Binder mutations against the HPt domain-containing protein from Roseburia

The target was the HPt domain-containing protein from Roseburia.

Target sequence: MDENALRAAGIDYDAALARFMGKQAIYEKYLRKLPEDAHMDAAWAALEQQDEAELLEQVHAIKGLTGTLGITGLFEQSAAIVALLRAGTREELQEKMTSLKQEWDRVCETIRQA

Starting binder sequence: SEMLRKLKSFLEGTYFKLALARFEVADSPDGDSGEGKAALRIISKAMRPVLKMVREVEEELAQ

Predicted structure:
Amino acid sequence: MDENALRAAGIDYDAALARFMGKQAIYEKYLRKLPEDAHMDAAWAALEQQDEAELLEQVHAIKGLTGTLGITGLFEQSAAIVALLRAGTREELQEKMTSLKQEWDRVCETIRQA
Amino acid sequence: SEMLRKLKSFLEGTYFKLALARFEVADSPDGDSGEGKAALRIISKAMRPVLKMVREVEEELAQ
């Protein structure tokens, strides 16, 4: 994969690769699966259904996945939404979820082209 | 061999799940506790044998 393009998109490639004990083939295999991952669509569906328990579950999964893969922007945005939901607040939830979806789509397009 | 390729894919998935679990413990509020540090050691200890199994399947596929 084009590592410079990934880094320019905000993927901390070196930190993530270290978590995979330098096994680049495994790391890149699971990074390439992100565009096929269902969690973002499931989170959006839960938002539309006002199912906050399901929304929390799905965004928490996004946080873990994106943190493990070194996708810092998605990790930070999903972490903020998890914290918001755990605190029982809904301040700017729609805006934060929209920003997360937009960043998800942008990162997935970068991964497809890398 | 379709069977060996499926096993390789399963083992790579197992390795990924261990990496995910390790990240989640490290990121948790309890990650720096004695219990959190023990969990990180246990998970990390499991990752090397799984990676070795992936390499063994790769060797079988190369024959």

Nothing here was measured experimentally: all structures and binding effects were computational predictions.

1. The call for mutating binder alanine 19 to glycine was that predicted binding went down. Ala19, in the binder's first helix, had rested against target Phe20, whereas glycine only grazed target Thr68. Nearby, binder Leu20 shifted from target Gly64 to Thr68, and binder Phe16 picked up target Leu69. Glycine removes a methyl group and makes a helix more flexible, and either effect may have contributed. The starting design remained the current lead.

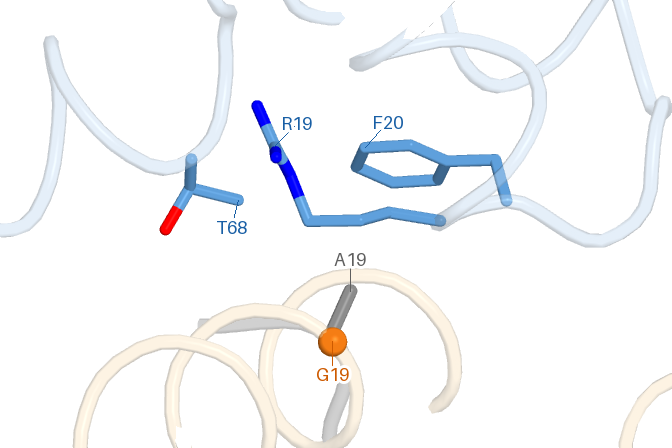
Binder alanine 19 to glycine near target Arg19, Phe20 and Thr68, with the old side chain in gray, the new one in orange and target residues in blue. Here and below, any dashes link polar atoms that lie close in one sampled model; some don't hold up in repeat predictions, and the text doesn't count them.

2. Predicted binding by the glutamate 12 to lysine mutant trailed far behind that of the current lead. Glu12, in the first helix, had packed against target Ile26 and formed a salt bridge with target Lys29. The mutant could not be placed reliably on the target, so its contacts were unknown. Reversing the charge probably replaced an attraction to Lys29 with a repulsion. Glu12 was kept.

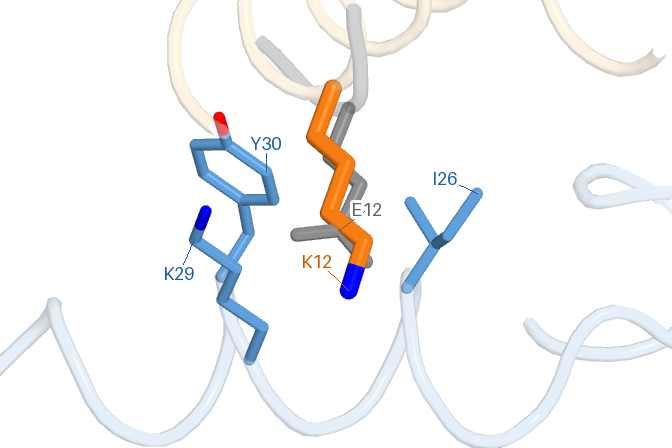
Binder glutamate 12 to lysine, with target Ile26, Lys29 and Tyr30.

3. When glutamate 24 was changed to asparagine, what we saw was tighter predicted binding. Both side chains at this first-helix position merely brushed target Gly64, so direct contacts did not explain the gain. Elsewhere, binder Tyr15 moved its hydrogen bond from the backbone of target Phe20 to that of Arg19 and lost its packing on target Ile26. Binder Leu51 reached target Met21, while binder Arg55 came close to the similarly charged target Lys23. This mutant became the current lead.

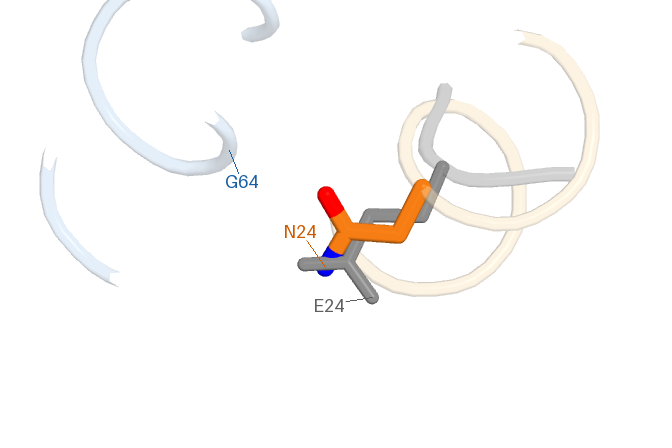
Binder glutamate 24 to asparagine, with target Gly64.

4. For leucine 51 to phenylalanine, the computed call was a drop in binding. Leu51, in the second helix, had lain against target Met21 and Lys23, and the ring met Lys23 and Ile26 instead. Binder Arg48 also lost touch with Met21, and binder Tyr15 returned to its starting contacts. The bulkier, more rigid side chain may have disturbed the fit of the second helix around Met21. Leu51 stayed.

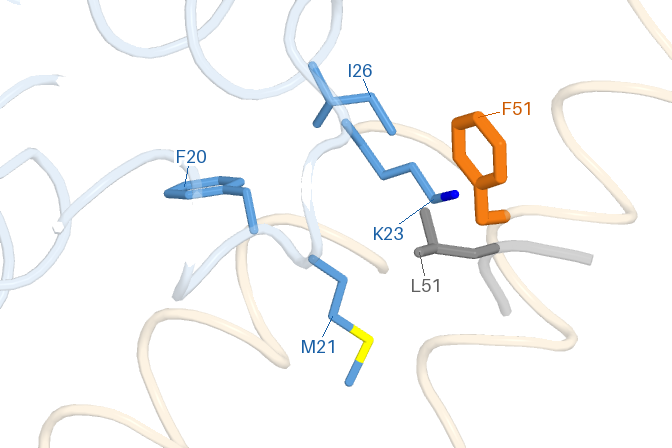
Binder leucine 51 to phenylalanine, with target Phe20, Met21, Lys23 and Ile26.

5. Modelled binding by the phenylalanine 16 to leucine mutant fell far short of the current lead's. From the first helix, Phe16 had packed against a hydrophobic patch formed by target Phe20, Tyr30 and Leu65. Leucine reached only the first two, while binder Leu20 moved from target Gly64 onto Leu65 and Thr68. Since leucine is also hydrophobic, the loss suggested that the patch favored the size and flat face of the phenyl ring. The mutation was dropped.

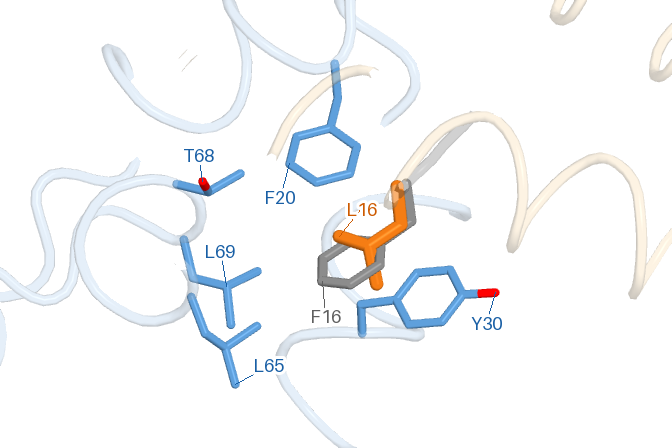
Binder phenylalanine 16 to leucine, with target Phe20, Tyr30, Leu65, Thr68 and Leu69.

6. Introducing phenylalanine 23 to methionine gave looser predicted binding. Phe23, farther along the first helix, had spread across target Arg19, Gly64, Gly67, Thr68 and Phe75. Methionine retained only Arg19 and Gly67. Binder Tyr15 also gained target Met21 but lost its hydrogen bond to the Arg19 backbone. Glycines leave a helix surface open for a ring to lie on, and a thin, flexible chain probably covered that surface less well. Phe23 was retained.

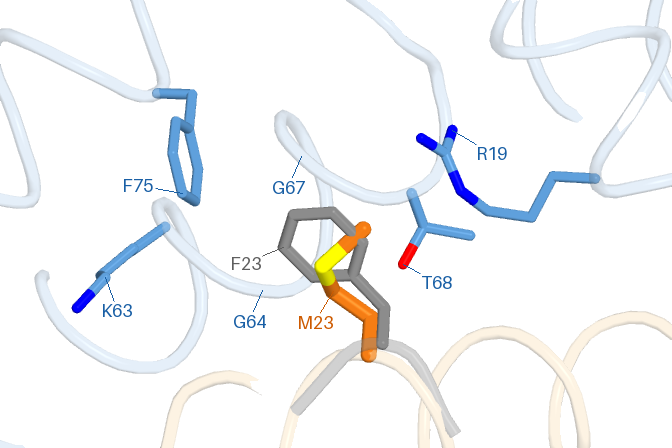
Binder phenylalanine 23 to methionine, with target Arg19, Lys63, Gly64, Gly67, Thr68 and Phe75.

7. The verdict on leucine 20 to serine was that predicted binding went down. Leu20, in the first helix, had covered target Gly64. Serine touched target Thr68 instead, and binder Phe16 added a contact with target Leu69. A small polar side chain presumably buried less of this surface than leucine had, and serine is also less favorable in a helix. The current lead was unchanged.

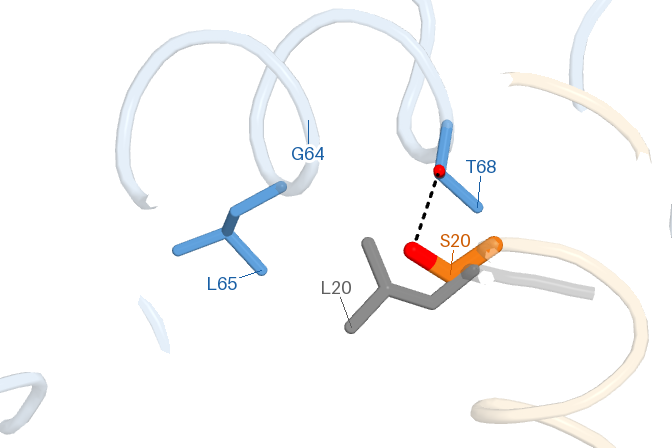
Binder leucine 20 to serine, with target Gly64, Leu65 and Thr68.

8. Computed binding by the tyrosine 15 to phenylalanine mutant surpassed that of the current lead. Tyr15, in the first helix, had packed against target Phe20 and hydrogen-bonded to the backbone of target Arg19. Without the hydroxyl that bond disappeared, but the ring settled against target Phe20, Met21 and Ile26. A hydroxyl must shed water to enter an interface, so the broader nonpolar packing may have been worth more than the hydrogen bond. Phe15 was carried forward with Asn24.

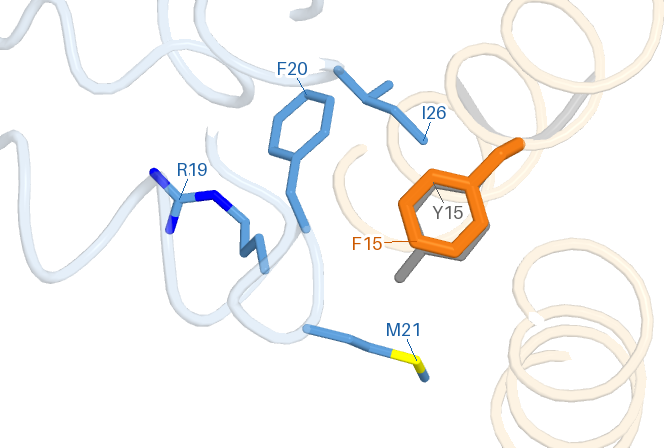
Binder tyrosine 15 to phenylalanine, with target Arg19, Phe20, Met21 and Ile26.

9. When phenylalanine 16 was changed to histidine, the prediction was looser binding. Histidine kept the contacts with target Phe20 and Tyr30 but not the one with Leu65. Although it is flat and aromatic, its ring is smaller and considerably more polar than that of phenylalanine, which probably made it a poorer match for these hydrophobic neighbors. Phe16 stayed in place.

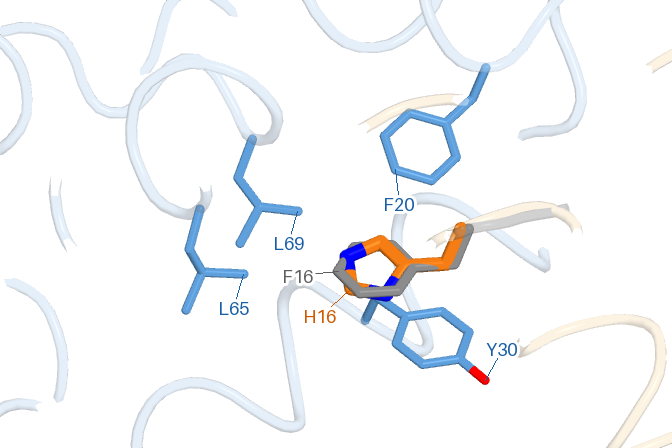
Binder phenylalanine 16 to histidine, with target Phe20, Tyr30, Leu65 and Leu69.

10. The call for arginine 55 to asparagine was that predicted binding went up. Arg55, in the second helix, had made no lasting contact with the target in the current lead. Asparagine formed a hydrogen bond with target Lys23, and binder Val54 came to rest on target Ile26. Replacing a positive charge near a lysine with a neutral hydrogen-bond acceptor plausibly helped this helix sit against the target. Asn55 joined Phe15 and Asn24 in the current lead.

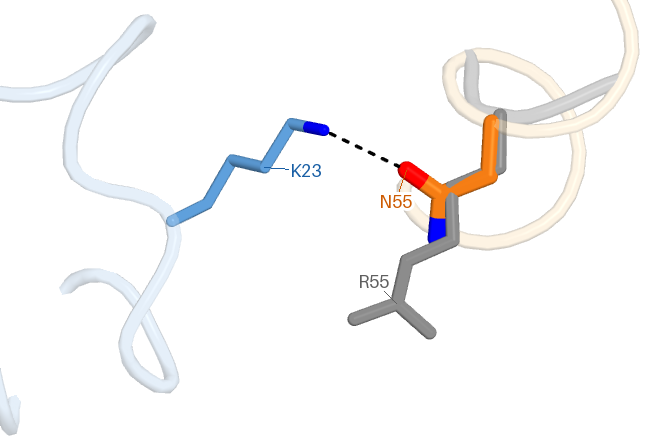
Binder arginine 55 to asparagine, with target Lys23.

11. Predicted binding by the phenylalanine 16 to isoleucine mutant trailed that of the current lead. Isoleucine kept target Tyr30 and touched Ile26, but gave up target Phe20 and Leu65. The hydrogen bond from the backbone of binder Gly13 to Tyr30 was also lost. Isoleucine branches close to the backbone, so it probably placed its bulk too near the helix to fill the ring's space. It was not adopted.

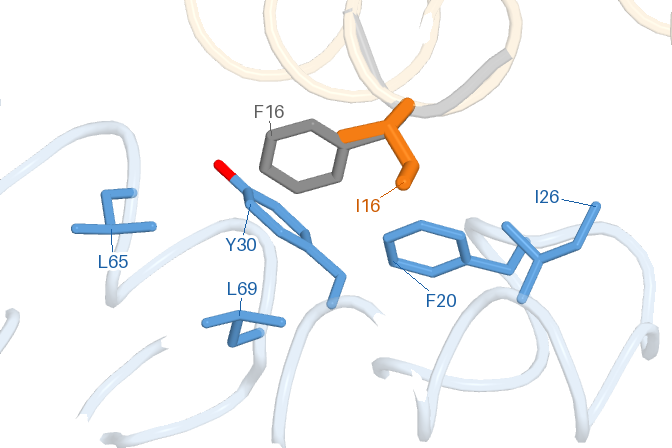
Binder phenylalanine 16 to isoleucine, with target Phe20, Ile26, Tyr30, Leu65 and Leu69.

12. With alanine 19 to threonine, what we saw was steady predicted binding. In the current lead, Ala19 made only glancing contact with target Arg19 and Thr68, whereas threonine packed against target Arg19 and Phe20. There appeared to be room for a somewhat larger side chain, though threonine's weaker preference for helices may have offset the added contact. Ala19 was kept.

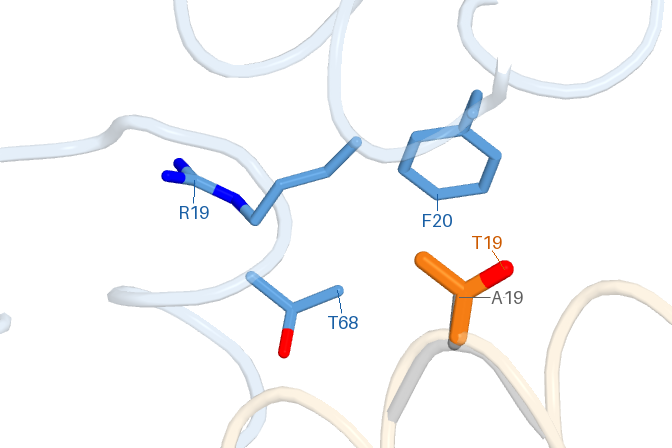
Binder alanine 19 to threonine, with target Arg19, Phe20 and Thr68.

13. For glycine 13 to glutamate, the call was that computed binding stayed flat. Both residues at this first-helix position hydrogen-bonded to target Tyr30 through the binder backbone, and the glutamate side chain found no partner on the target. An interaction made by the main chain can survive a change of side chain, which probably explained the tolerance. The current lead kept Gly13.

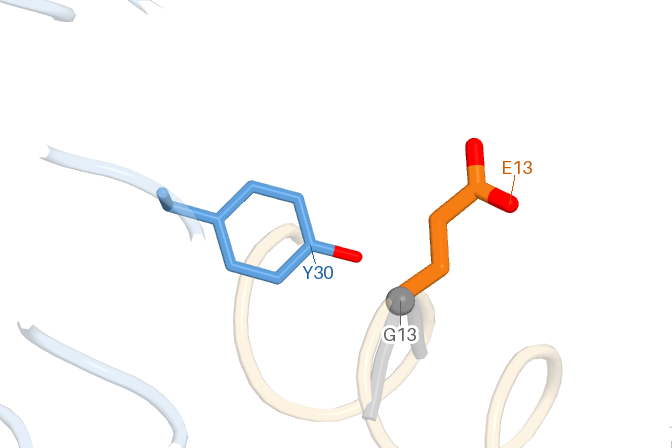
Binder glycine 13 to glutamate, with target Tyr30.

14. Modelled binding by the arginine 48 to lysine mutant resembled that of the current lead. Each residue leaned on target Met21 from the second helix. Both have a long hydrocarbon stem ending in a positive charge, and either stem seemed adequate against the methionine. The mutation was not carried forward.

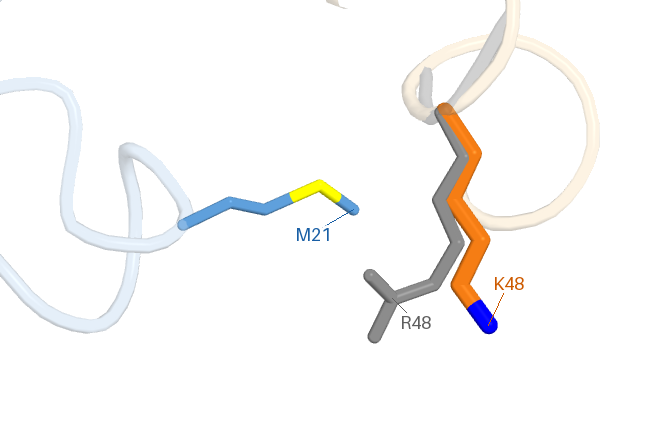
Binder arginine 48 to lysine, with target Met21.

15. Introducing aspartate 27 to methionine left predicted binding about the same. Asp27, in the first helix, had formed a salt bridge with target Lys63 and touched target Phe75. Methionine lost the bridge and kept the Phe75 contact. The ion pair may have been worth little in competition with water, or a more hydrophobic contact with the ring may have compensated. Asp27 stayed.

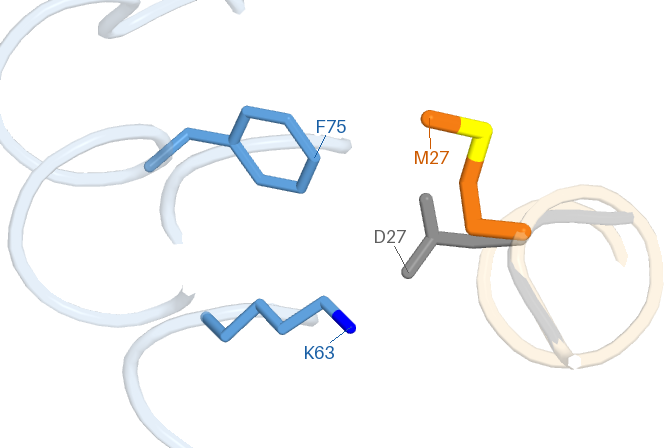
Binder aspartate 27 to methionine, with target Lys63 and Phe75.

16. The verdict on methionine 47 to alanine was that predicted binding held level. Met47, in the second helix, had packed against target Met21, which alanine scarcely reached. Binder Leu51, about one helical turn away, picked up a contact with Met21 and may have made up for the shortened side chain. Met47 was retained.

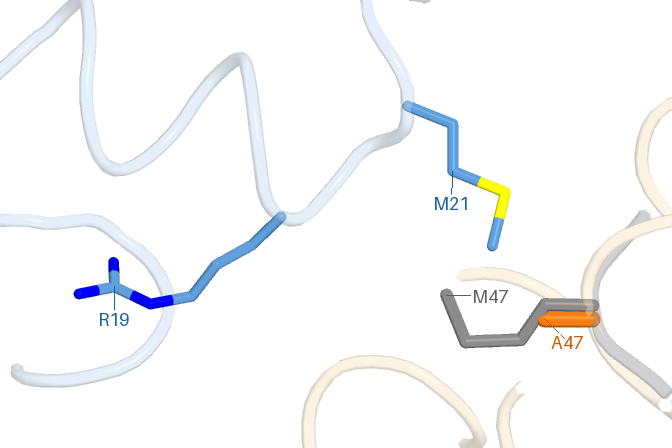
Binder methionine 47 to alanine, with target Arg19 and Met21.

17. Computed binding by the phenylalanine 16 to tyrosine mutant was similar to that of the current lead. Tyrosine packed against target Phe20 and Tyr30, and binder Leu20 took over the contact with target Leu65. The leucine mutant at position 16 had shown much the same pattern, so contact partners alone did not explain their different outcomes. The six-membered aromatic ring shared by tyrosine and phenylalanine was the likelier reason. The current lead kept Phe16.

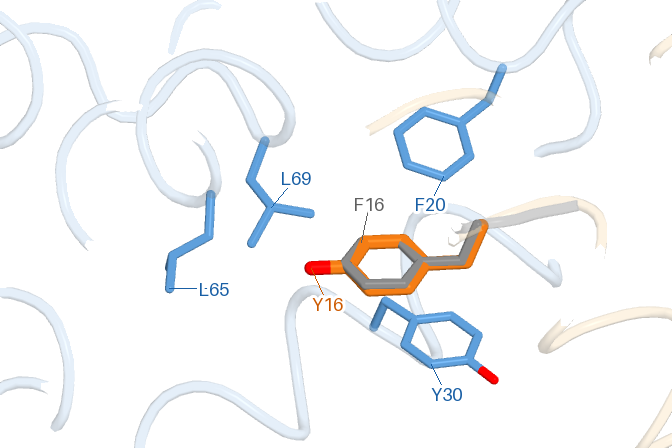
Binder phenylalanine 16 to tyrosine, with target Phe20, Tyr30, Leu65 and Leu69.

The best design overall combined glutamate 24 to asparagine, tyrosine 15 to phenylalanine and arginine 55 to asparagine. It was predicted to bind far better than the starting design, and its interface was modelled with confidence.

Final binder sequence: SEMLRKLKSFLEGTFFKLALARFNVADSPDGDSGEGKAALRIISKAMRPVLKMVNEVEEELAQ

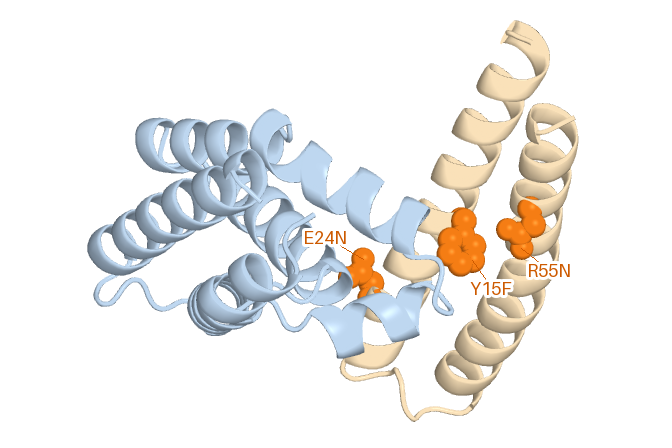
The whole final complex, with the target in pale blue, the binder in pale orange and the side chains that differ from the start as orange spheres.

The predictions favored a binder whose first helix presented a hydrophobic, largely aromatic face. Position 15 did better with phenylalanine than tyrosine beside target Phe20, Met21 and Ile26. Position 16 called for phenylalanine or tyrosine against target Phe20 and Tyr30. Binder Leu20 and Phe23 suited the open surface around target Gly64 and Gly67, and position 19 accepted alanine or threonine.

Around that face, the predictions favored binder Glu12 opposite target Lys29 and a neutral acceptor, binder Asn55, beside target Lys23. Binder Glu58 also paired with Lys23, although it was never varied. Leucine was preferred to phenylalanine at binder position 51, and asparagine to glutamate at 24, the latter without a clear structural reason. Binder positions 13, 27, 47 and 48 each tolerated the one alternative tried.

The changes most to be avoided, by prediction, were lysine at binder position 12 and leucine at 16. Histidine or isoleucine at 16, glycine at 19, serine at 20, methionine at 23 and phenylalanine at 51 were also expected to weaken binding.